The target is RelE, the toxin of a bacterial toxin–antitoxin addiction module. Its binding site is mostly helical, with hydrophobic Ile23, Ile31, Ile34, Ile35 and Ile39 among polar Asp20, Gln24, Asn38, Arg42 and Gln43, and a strand contributing Ile7 and Thr9.

Target sequence: MVTEWSIETYETSGGSKPVDEFIQKQQPKTIAKIIHHNILLRQYGNRLGMPHAKNLGSGLFELRIRGKEEIRIFYCFKQKTVFLLHAFKKQTRKTPQRELEVALKRIEELLT

Starting nanobody: EVQLVESGGGLVQAGGSLRLSCVASGISDLLYAIAWYRQPPGNERDWVATIFIGITYYADSVKGRFTVSRDNAKNTLYLQMNSLEPEDTATYYCWDFEEEIWGQGTLVTVSS

The two are predicted to dock like this:
Amino acid sequence: MVTEWSIETYETSGGSKPVDEFIQKQQPKTIAKIIHHNILLRQYGNRLGMPHAKNLGSGLFELRIRGKEEIRIFYCFKQKTVFLLHAFKKQTRKTPQRELEVALKRIEELLT
Amino acid sequence: EVQLVESGGGLVQAGGSLRLSCVASGISDLLYAIAWYRQPPGNERDWVATIFIGITYYADSVKGRFTVSRDNAKNTLYLQMNSLEPEDTATYYCWDFEEEIWGQGTLVTVSS
Repeated sequence: MVTEWSIETYETSGGSKPVDEFIQKQQPKTIAKIIHHNILLRQYGNRLGMPHAKNLGSGLFELRIRGKEEIRIFYCFKQKTVFLLHAFKKQTRKTPQRELEVALKRIEELLT
Repeated sequence: EVQLVESGGGLVQAGGSLRLSCVASGISDLLYAIAWYRQPPGNERDWVATIFIGITYYADSVKGRFTVSRDNAKNTLYLQMNSLEPEDTATYYCWDFEEEIWGQGTLVTVSS
């Protein structure tokens, strides 16, 4: 199967990778679900849609990992690369504004 | 045809070390998301470790003793197993998340 997209995770100026750290803390079954959704994202890129992905506007997208745990990963595109910007467990029905603000700041850093 | 072939298994004394190899062949030249599993005699297949987006994840029972690494030029995944215990006796398999295939397995026997 030919994949069209690379996936990379956001790296802070200090060299840490918050999305990687988030994923490492999850249970093995949850990690497997995250991997599965990232494989879909790698295959489909900007064509991936609901129920797996949601376009949030302004170049920001949300990867939706559903199940016993609800996980969201915000991402954007730059050339042929998908950048995973921010990951969190969704504990309320609405995404807290601070999670969006983290992702928006990071997308601004990558695209400017 | 994509195939995974494990090797490096054998008989080893408790406290010893082994390095297993998983070679991918076929159309895949990237090991994007690959895991090691093991099946103890008469038991179910248990997750051991995963490499995904350059990060490794380990089962608690092997953390600190086993190390996964990858040689992309050889399309090969390694499992370095140190401080082996009799409980590590199993057939070890690699699993490709993207292709959804298993290897044939390699037997590791750890004697007292």

All structures and binding changes here come from computation, not observation. Numbering is sequential along each chain, with no antibody scheme. Each variant alters the template, meaning the best nanobody so far. Changed residues are the binder's, and their contact partners are the target's.

## Phe97 to Tyr

In CDR3, Phe97 touches Ala32 and Ile35. Is changing it to Tyr expected to enhance or reduce affinity?

Neither is expected, and the template stays. Tyr97 keeps Ile35 but leaves Ala32, while binder Ile53 loses Thr9. The added hydroxyl apparently offers nothing useful.

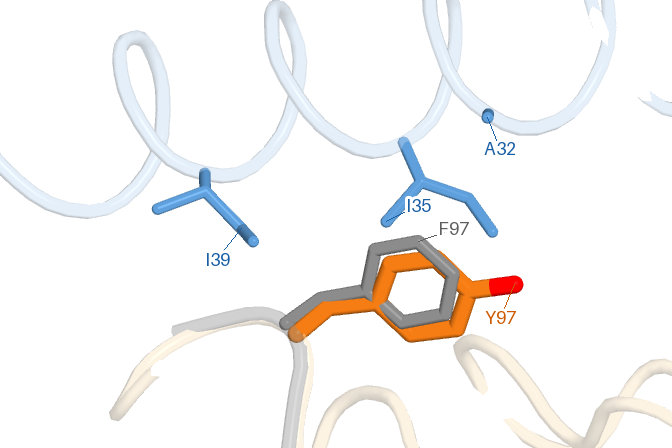
Phe97 to Tyr beside Ala32, Ile35 and Ile39, with the old side chain gray, the new one orange and target residues blue. These views use one predicted model apiece and draw its polar contacts as dashes; only those that persist from model to model count as bonds in the text.

## Tyr57 to Ile

Tyr57, in CDR2, lies against Ile23, Gln24 and Ile31. Should Ile here be considered a gain-of-binding variant?

Yes, it gains predicted binding and becomes the template. Ile57 touches only Ile31, so the contacts don't explain the gain. Perhaps the bulky ring fits poorly.

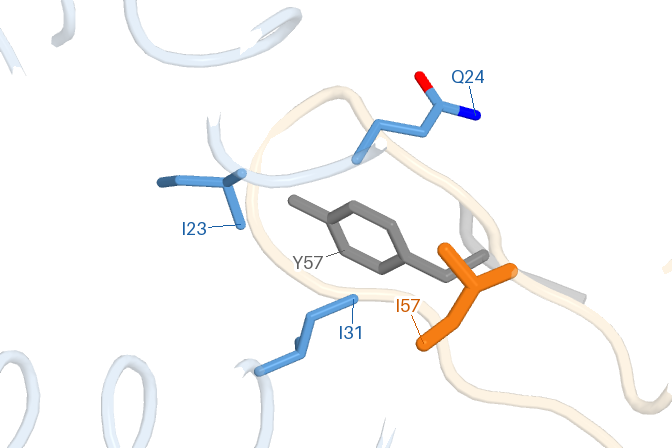
Tyr57 to Ile, with Ile23, Gln24 and Ile31.

## Ala33 to Phe

Ala33, in CDR1, just grazes Ile35. If the binder carried Phe here, would binding get stronger?

No, it is predicted to weaken. Phe33 reaches Asn38 and Ile39, and binder Phe52 and Ile53 gain Ile23 and Ile7 respectively, but binder Tyr32 loses Ile39. The ring may crowd its neighbor.

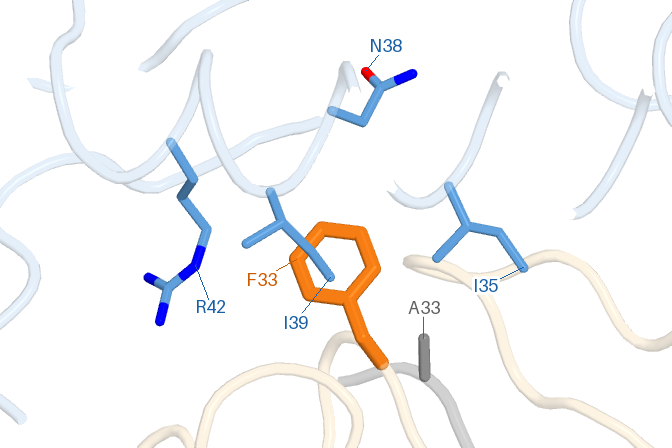
Ala33 to Phe, with Ile35, Asn38, Ile39 and Arg42.

## Asp29 to Gly

Asp29, in CDR1, sits near the similarly charged Glu4. Is Gly expected to raise or lower affinity?

Little change is expected, so the template stays. Gly29 only brushes Glu4, and the repulsion it removes is probably minor.

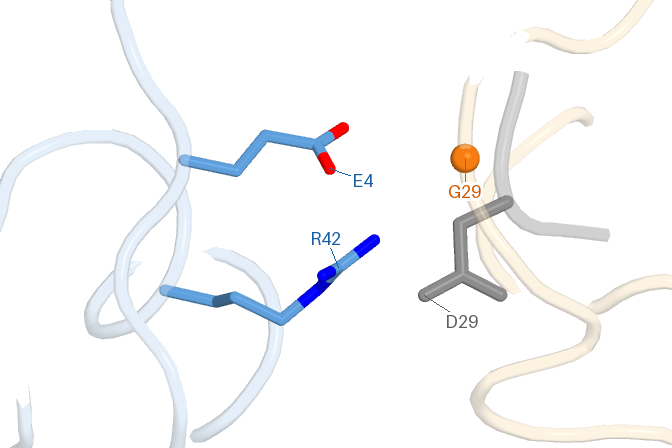
Asp29 to Gly, with Glu4 and Arg42.

## Ile55 to Phe

Ile55, in CDR2, rests against Asp20, Ile23 and Gln24. Does Phe count as a gain-of-binding change?

No, it loses predicted binding. Phe55 keeps those partners, but the backbone of binder Thr56 loses its hydrogen bond to Gln24. The rigid ring may displace the loop.

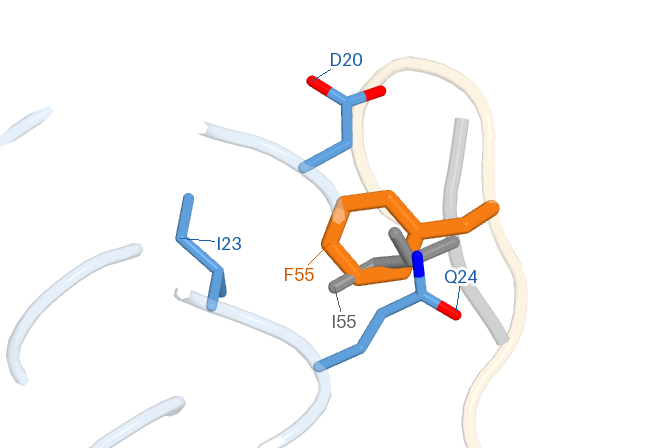
Ile55 to Phe, with Asp20, Ile23 and Gln24.

## Ile55 to Glu

If Glu took Ile55's place against Asp20, Ile23 and Gln24, would binding strengthen?

No, predicted binding falls sharply, and the binder cannot be placed reliably. A negative charge beside Asp20 and the nonpolar Ile23 is a plausible cause.

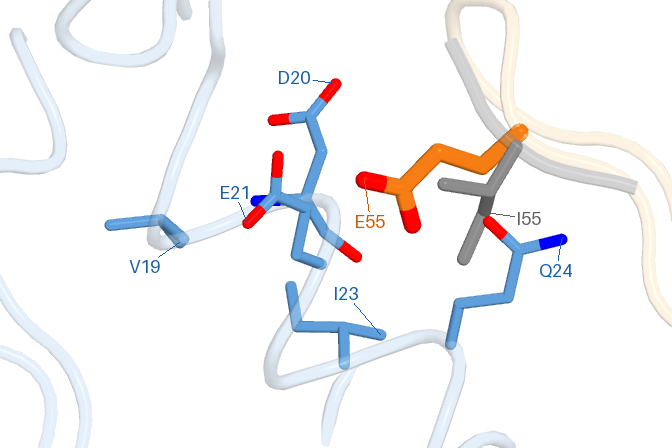
Ile55 to Glu laid onto the template's pose, with Asp20, Glu21, Ile23 and Gln24.

## Asp29 to Glu, Phe52 to His, Ile55 to Gln

Asp29 lies near Glu4, CDR2's Phe52 contacts Ile35 and Asn38, and Ile55 meets Asp20, Ile23 and Gln24. Are Glu29, His52 and Gln55 together expected to enhance or reduce affinity?

They are expected to reduce it greatly, and no dependable binding arrangement emerges. Making two hydrophobic contact residues polar may be responsible, though no single change can be blamed.

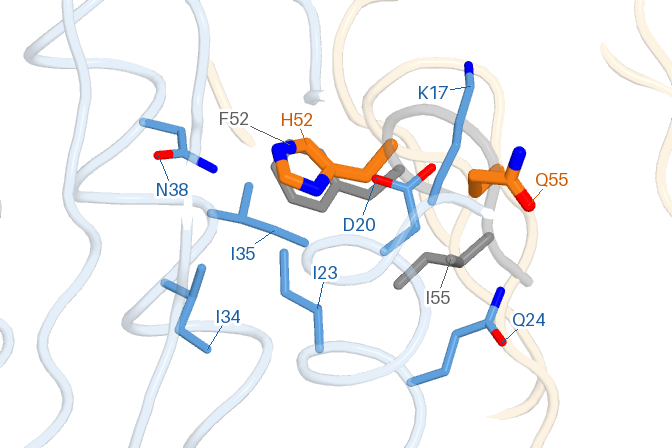
Phe52 to His and Ile55 to Gln, with Asp20, Ile23, Gln24, Ile35 and Asn38.

## Ile55 to Arg

Ile55 still meets Asp20, Ile23 and Gln24. Should Arg be considered a gain-of-binding variant?

No, the predicted loss is large. Arg55 forms a salt bridge with Asp20 and touches Gln24, but gives up Ile23, and binder Thr56's hydrogen bond disappears. Charge pairing seemingly cannot replace that fit.

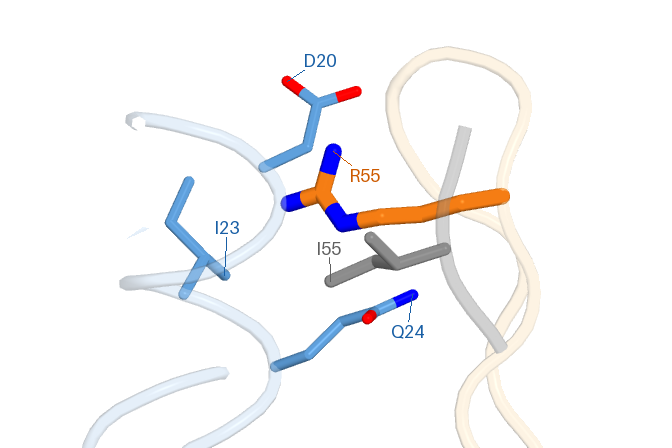
Ile55 to Arg, with Asp20, Ile23 and Gln24.

## Tyr32 to Phe

Tyr32, in CDR1, leans on Ile39 and Arg42. Would binding get stronger with Phe?

Yes, it is predicted to strengthen, and this becomes the template. Phe32 retains both partners and adds Ile7 and Asn38. Without its hydroxyl, the ring probably settles further into this partly hydrophobic patch.

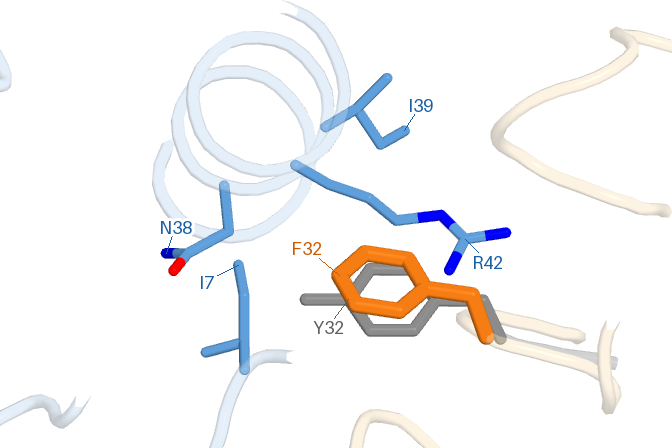
Tyr32 to Phe, with Ile7, Asn38, Ile39 and Arg42.

## Phe32 to Asp

Phe32 now spans Ile7, Asn38, Ile39 and Arg42. Is Asp expected to enhance or reduce affinity?

A large reduction is expected. Asp32 makes a salt bridge with Arg42 but abandons the other partners, suggesting that nonpolar coverage matters more here than charge.

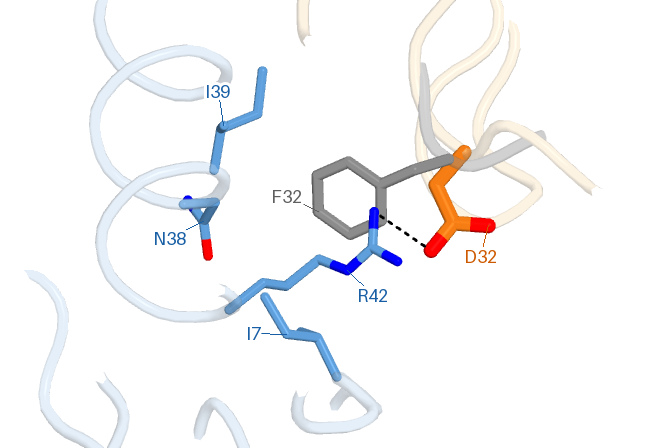
Phe32 to Asp, with Ile7, Asn38, Ile39 and Arg42.

## Gly54 to Ser, Ile55 to Met, Glu100 to Arg

Gly54 in CDR2 and Glu100 in CDR3 have no lasting target contact, while Ile55 touches Asp20, Ile23 and Gln24. Do Ser54, Met55 and Arg100 make a gain-of-binding variant?

Yes, predicted binding improves, and all three enter the template. Ser54 hydrogen-bonds to Lys17 and Asp20, Met55 keeps Ile55's partners, and binder Ile57 gains Gln24. Arg100 has no stable contact. The new hydrogen bonds may help, but the credit cannot be divided.

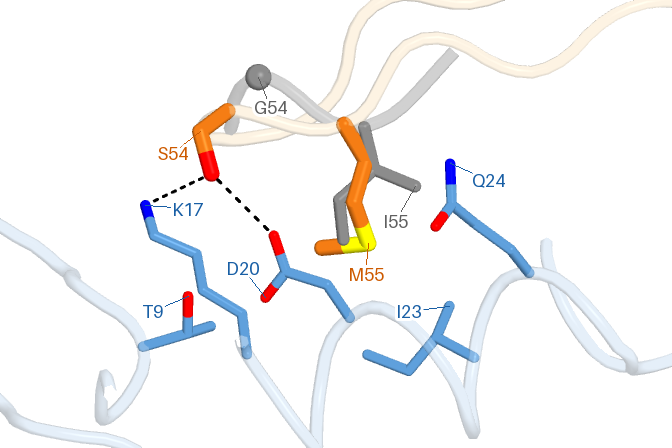
Gly54 to Ser and Ile55 to Met, with Lys17, Asp20, Ile23 and Gln24.

## Ile34 to Met

The binder's own Ile34, in CDR1, makes no consistent target contact. Would Met strengthen binding?

No, predicted binding stays about the same, and the template is kept. Met34 also stays off the target, which likely explains the result.

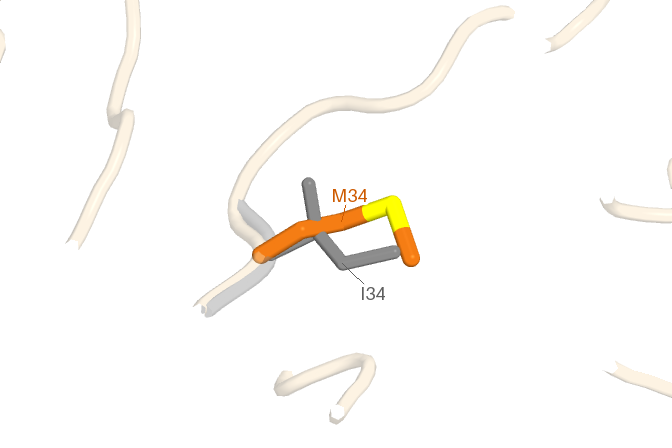
Binder Ile34 to Met, with no target residue close enough to draw.

## Phe52 to Met

Phe52 now sits against the target's Ile34, Ile35 and Asn38. Is Met expected to raise or lower affinity?

It is expected to lower it greatly. Met52 holds only Ile35, and binder Ile57 loses Gln24. Hydrophobicity alone seems insufficient without the ring's broad face.

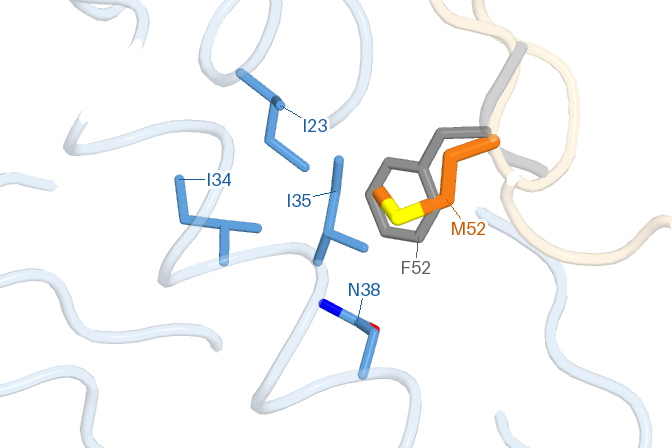
Phe52 to Met, with the target's Ile23, Ile34, Ile35 and Asn38.

## Ile57 to Ser

Ile57 contacts Gln24 and Ile31. Should Ser be considered a gain-of-binding variant?

No, it is predicted to be neutral, and Ile57 stays. Ser57 only skims both partners, but binder Ala33 gains Ile35, Phe52 gains Ile23, and Ser54 hydrogen-bonds to Thr9. These may compensate, and they fit the idea that shedding Tyr's bulk matters more than having Ile.

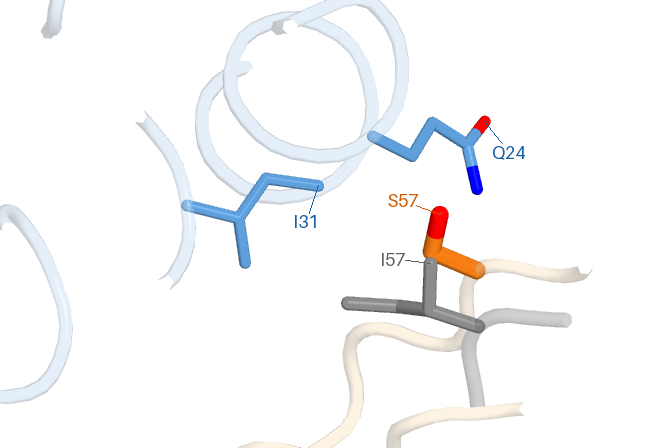
Ile57 to Ser, with Gln24 and Ile31.

## Glu98 to Ala

Glu98, in CDR3, touches Ile39, forms a salt bridge with Arg42 and hydrogen-bonds to Gln43. Would binding get stronger with Ala?

No, predicted binding hardly moves, and Glu98 stays. Ala98 keeps only Ile39. The lost polar interactions may be worth little because water competes for them.

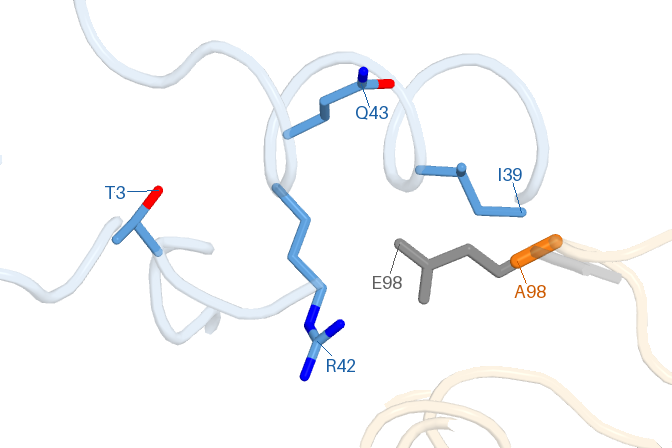
Glu98 to Ala, with Ile39, Arg42 and Gln43.

## Glu99 to Asn

Glu99, also in CDR3, has no persistent target contact. Is Asn expected to enhance or reduce affinity?

Neither is expected, so the template stands. Asn99 finds no partner either, and the lost charge seems unimportant.

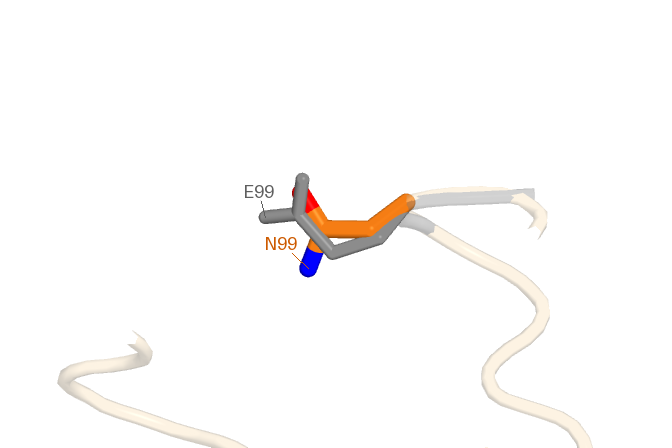
Glu99 to Asn, with no target residue close enough to draw.

## Leu31 to Asp

Leu31, in CDR1, does not regularly touch the target. Does Asp count as a gain-of-binding change?

No, the prediction is neutral, and Leu31 stays. Asp31 also remains off the interface. Binder Glu98 comes near the negative Glu4, apparently at little cost.

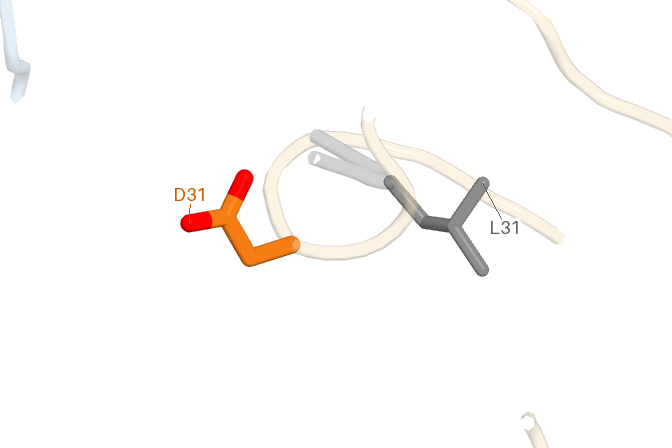
Leu31 to Asp, with no target residue close enough to draw.

## Met55 to Asn

Met55 lies against Asp20, Ile23 and Gln24. If the binder carried Asn here, would binding get stronger?

No, it is predicted to weaken. Asn55 hydrogen-bonds to Gln24 and the backbone of Asp20 but loses Ile23, while binder Ile57 loses Gln24. Polar bonds again seem a poor trade for hydrophobic contact.

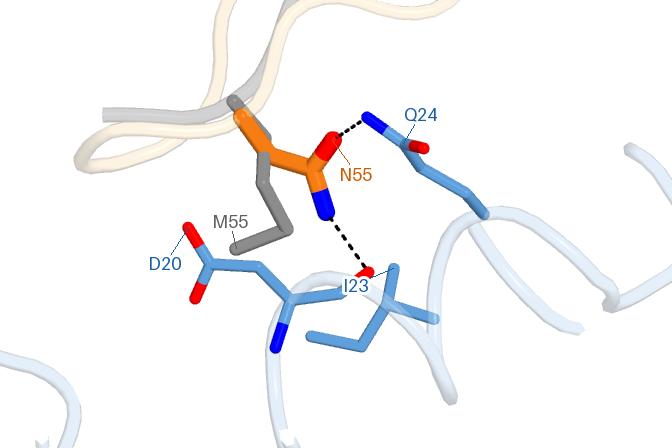
Met55 to Asn, with Asp20, Ile23 and Gln24.

## What this target wants

The best design carries Tyr32 to Phe, Gly54 to Ser, Ile55 to Met, Tyr57 to Ile and Glu100 to Arg. It is predicted to bind far better than the starting nanobody, with a confidently modelled interface.

Final sequence: EVQLVESGGGLVQAGGSLRLSCVASGISDLLFAIAWYRQPPGNERDWVATIFISMTIYADSVKGRFTVSRDNAKNTLYLQMNSLEPEDTATYYCWDFEERIWGQGTLVTVSS

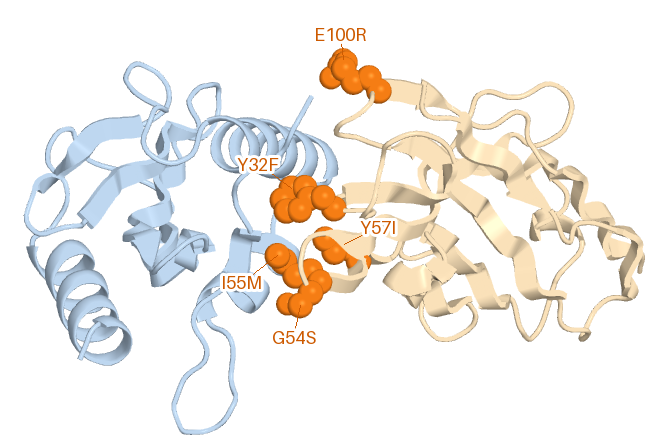
The whole final complex, with the target pale blue, the binder pale orange and side chains that differ from the start as orange spheres.

The predictions favor an interface carried by binder positions 32, 52 and 55. They prefer Phe32 across the target's Ile7, Asn38, Ile39 and Arg42, and Phe52 against its Ile34, Ile35 and Asn38. Position 55 suits a nonaromatic hydrophobic side chain, Ile or Met, that reaches Ile23 and preserves binder Thr56's backbone hydrogen bond to Gln24. Ser54 adds hydrogen bonds to Lys17 and Asp20, though its own contribution is untested. Position 57 appears to prefer something smaller than Tyr, while the changes tried singly at 29, 31, 34, 97, 98 and 99 matter little.

The predictions disfavor a bulky ring at binder position 33 or 55, giving up the ring at 52, and trading hydrophobic contact at 32 or 55 for a charged or polar side chain, even one that makes a salt bridge or hydrogen bond.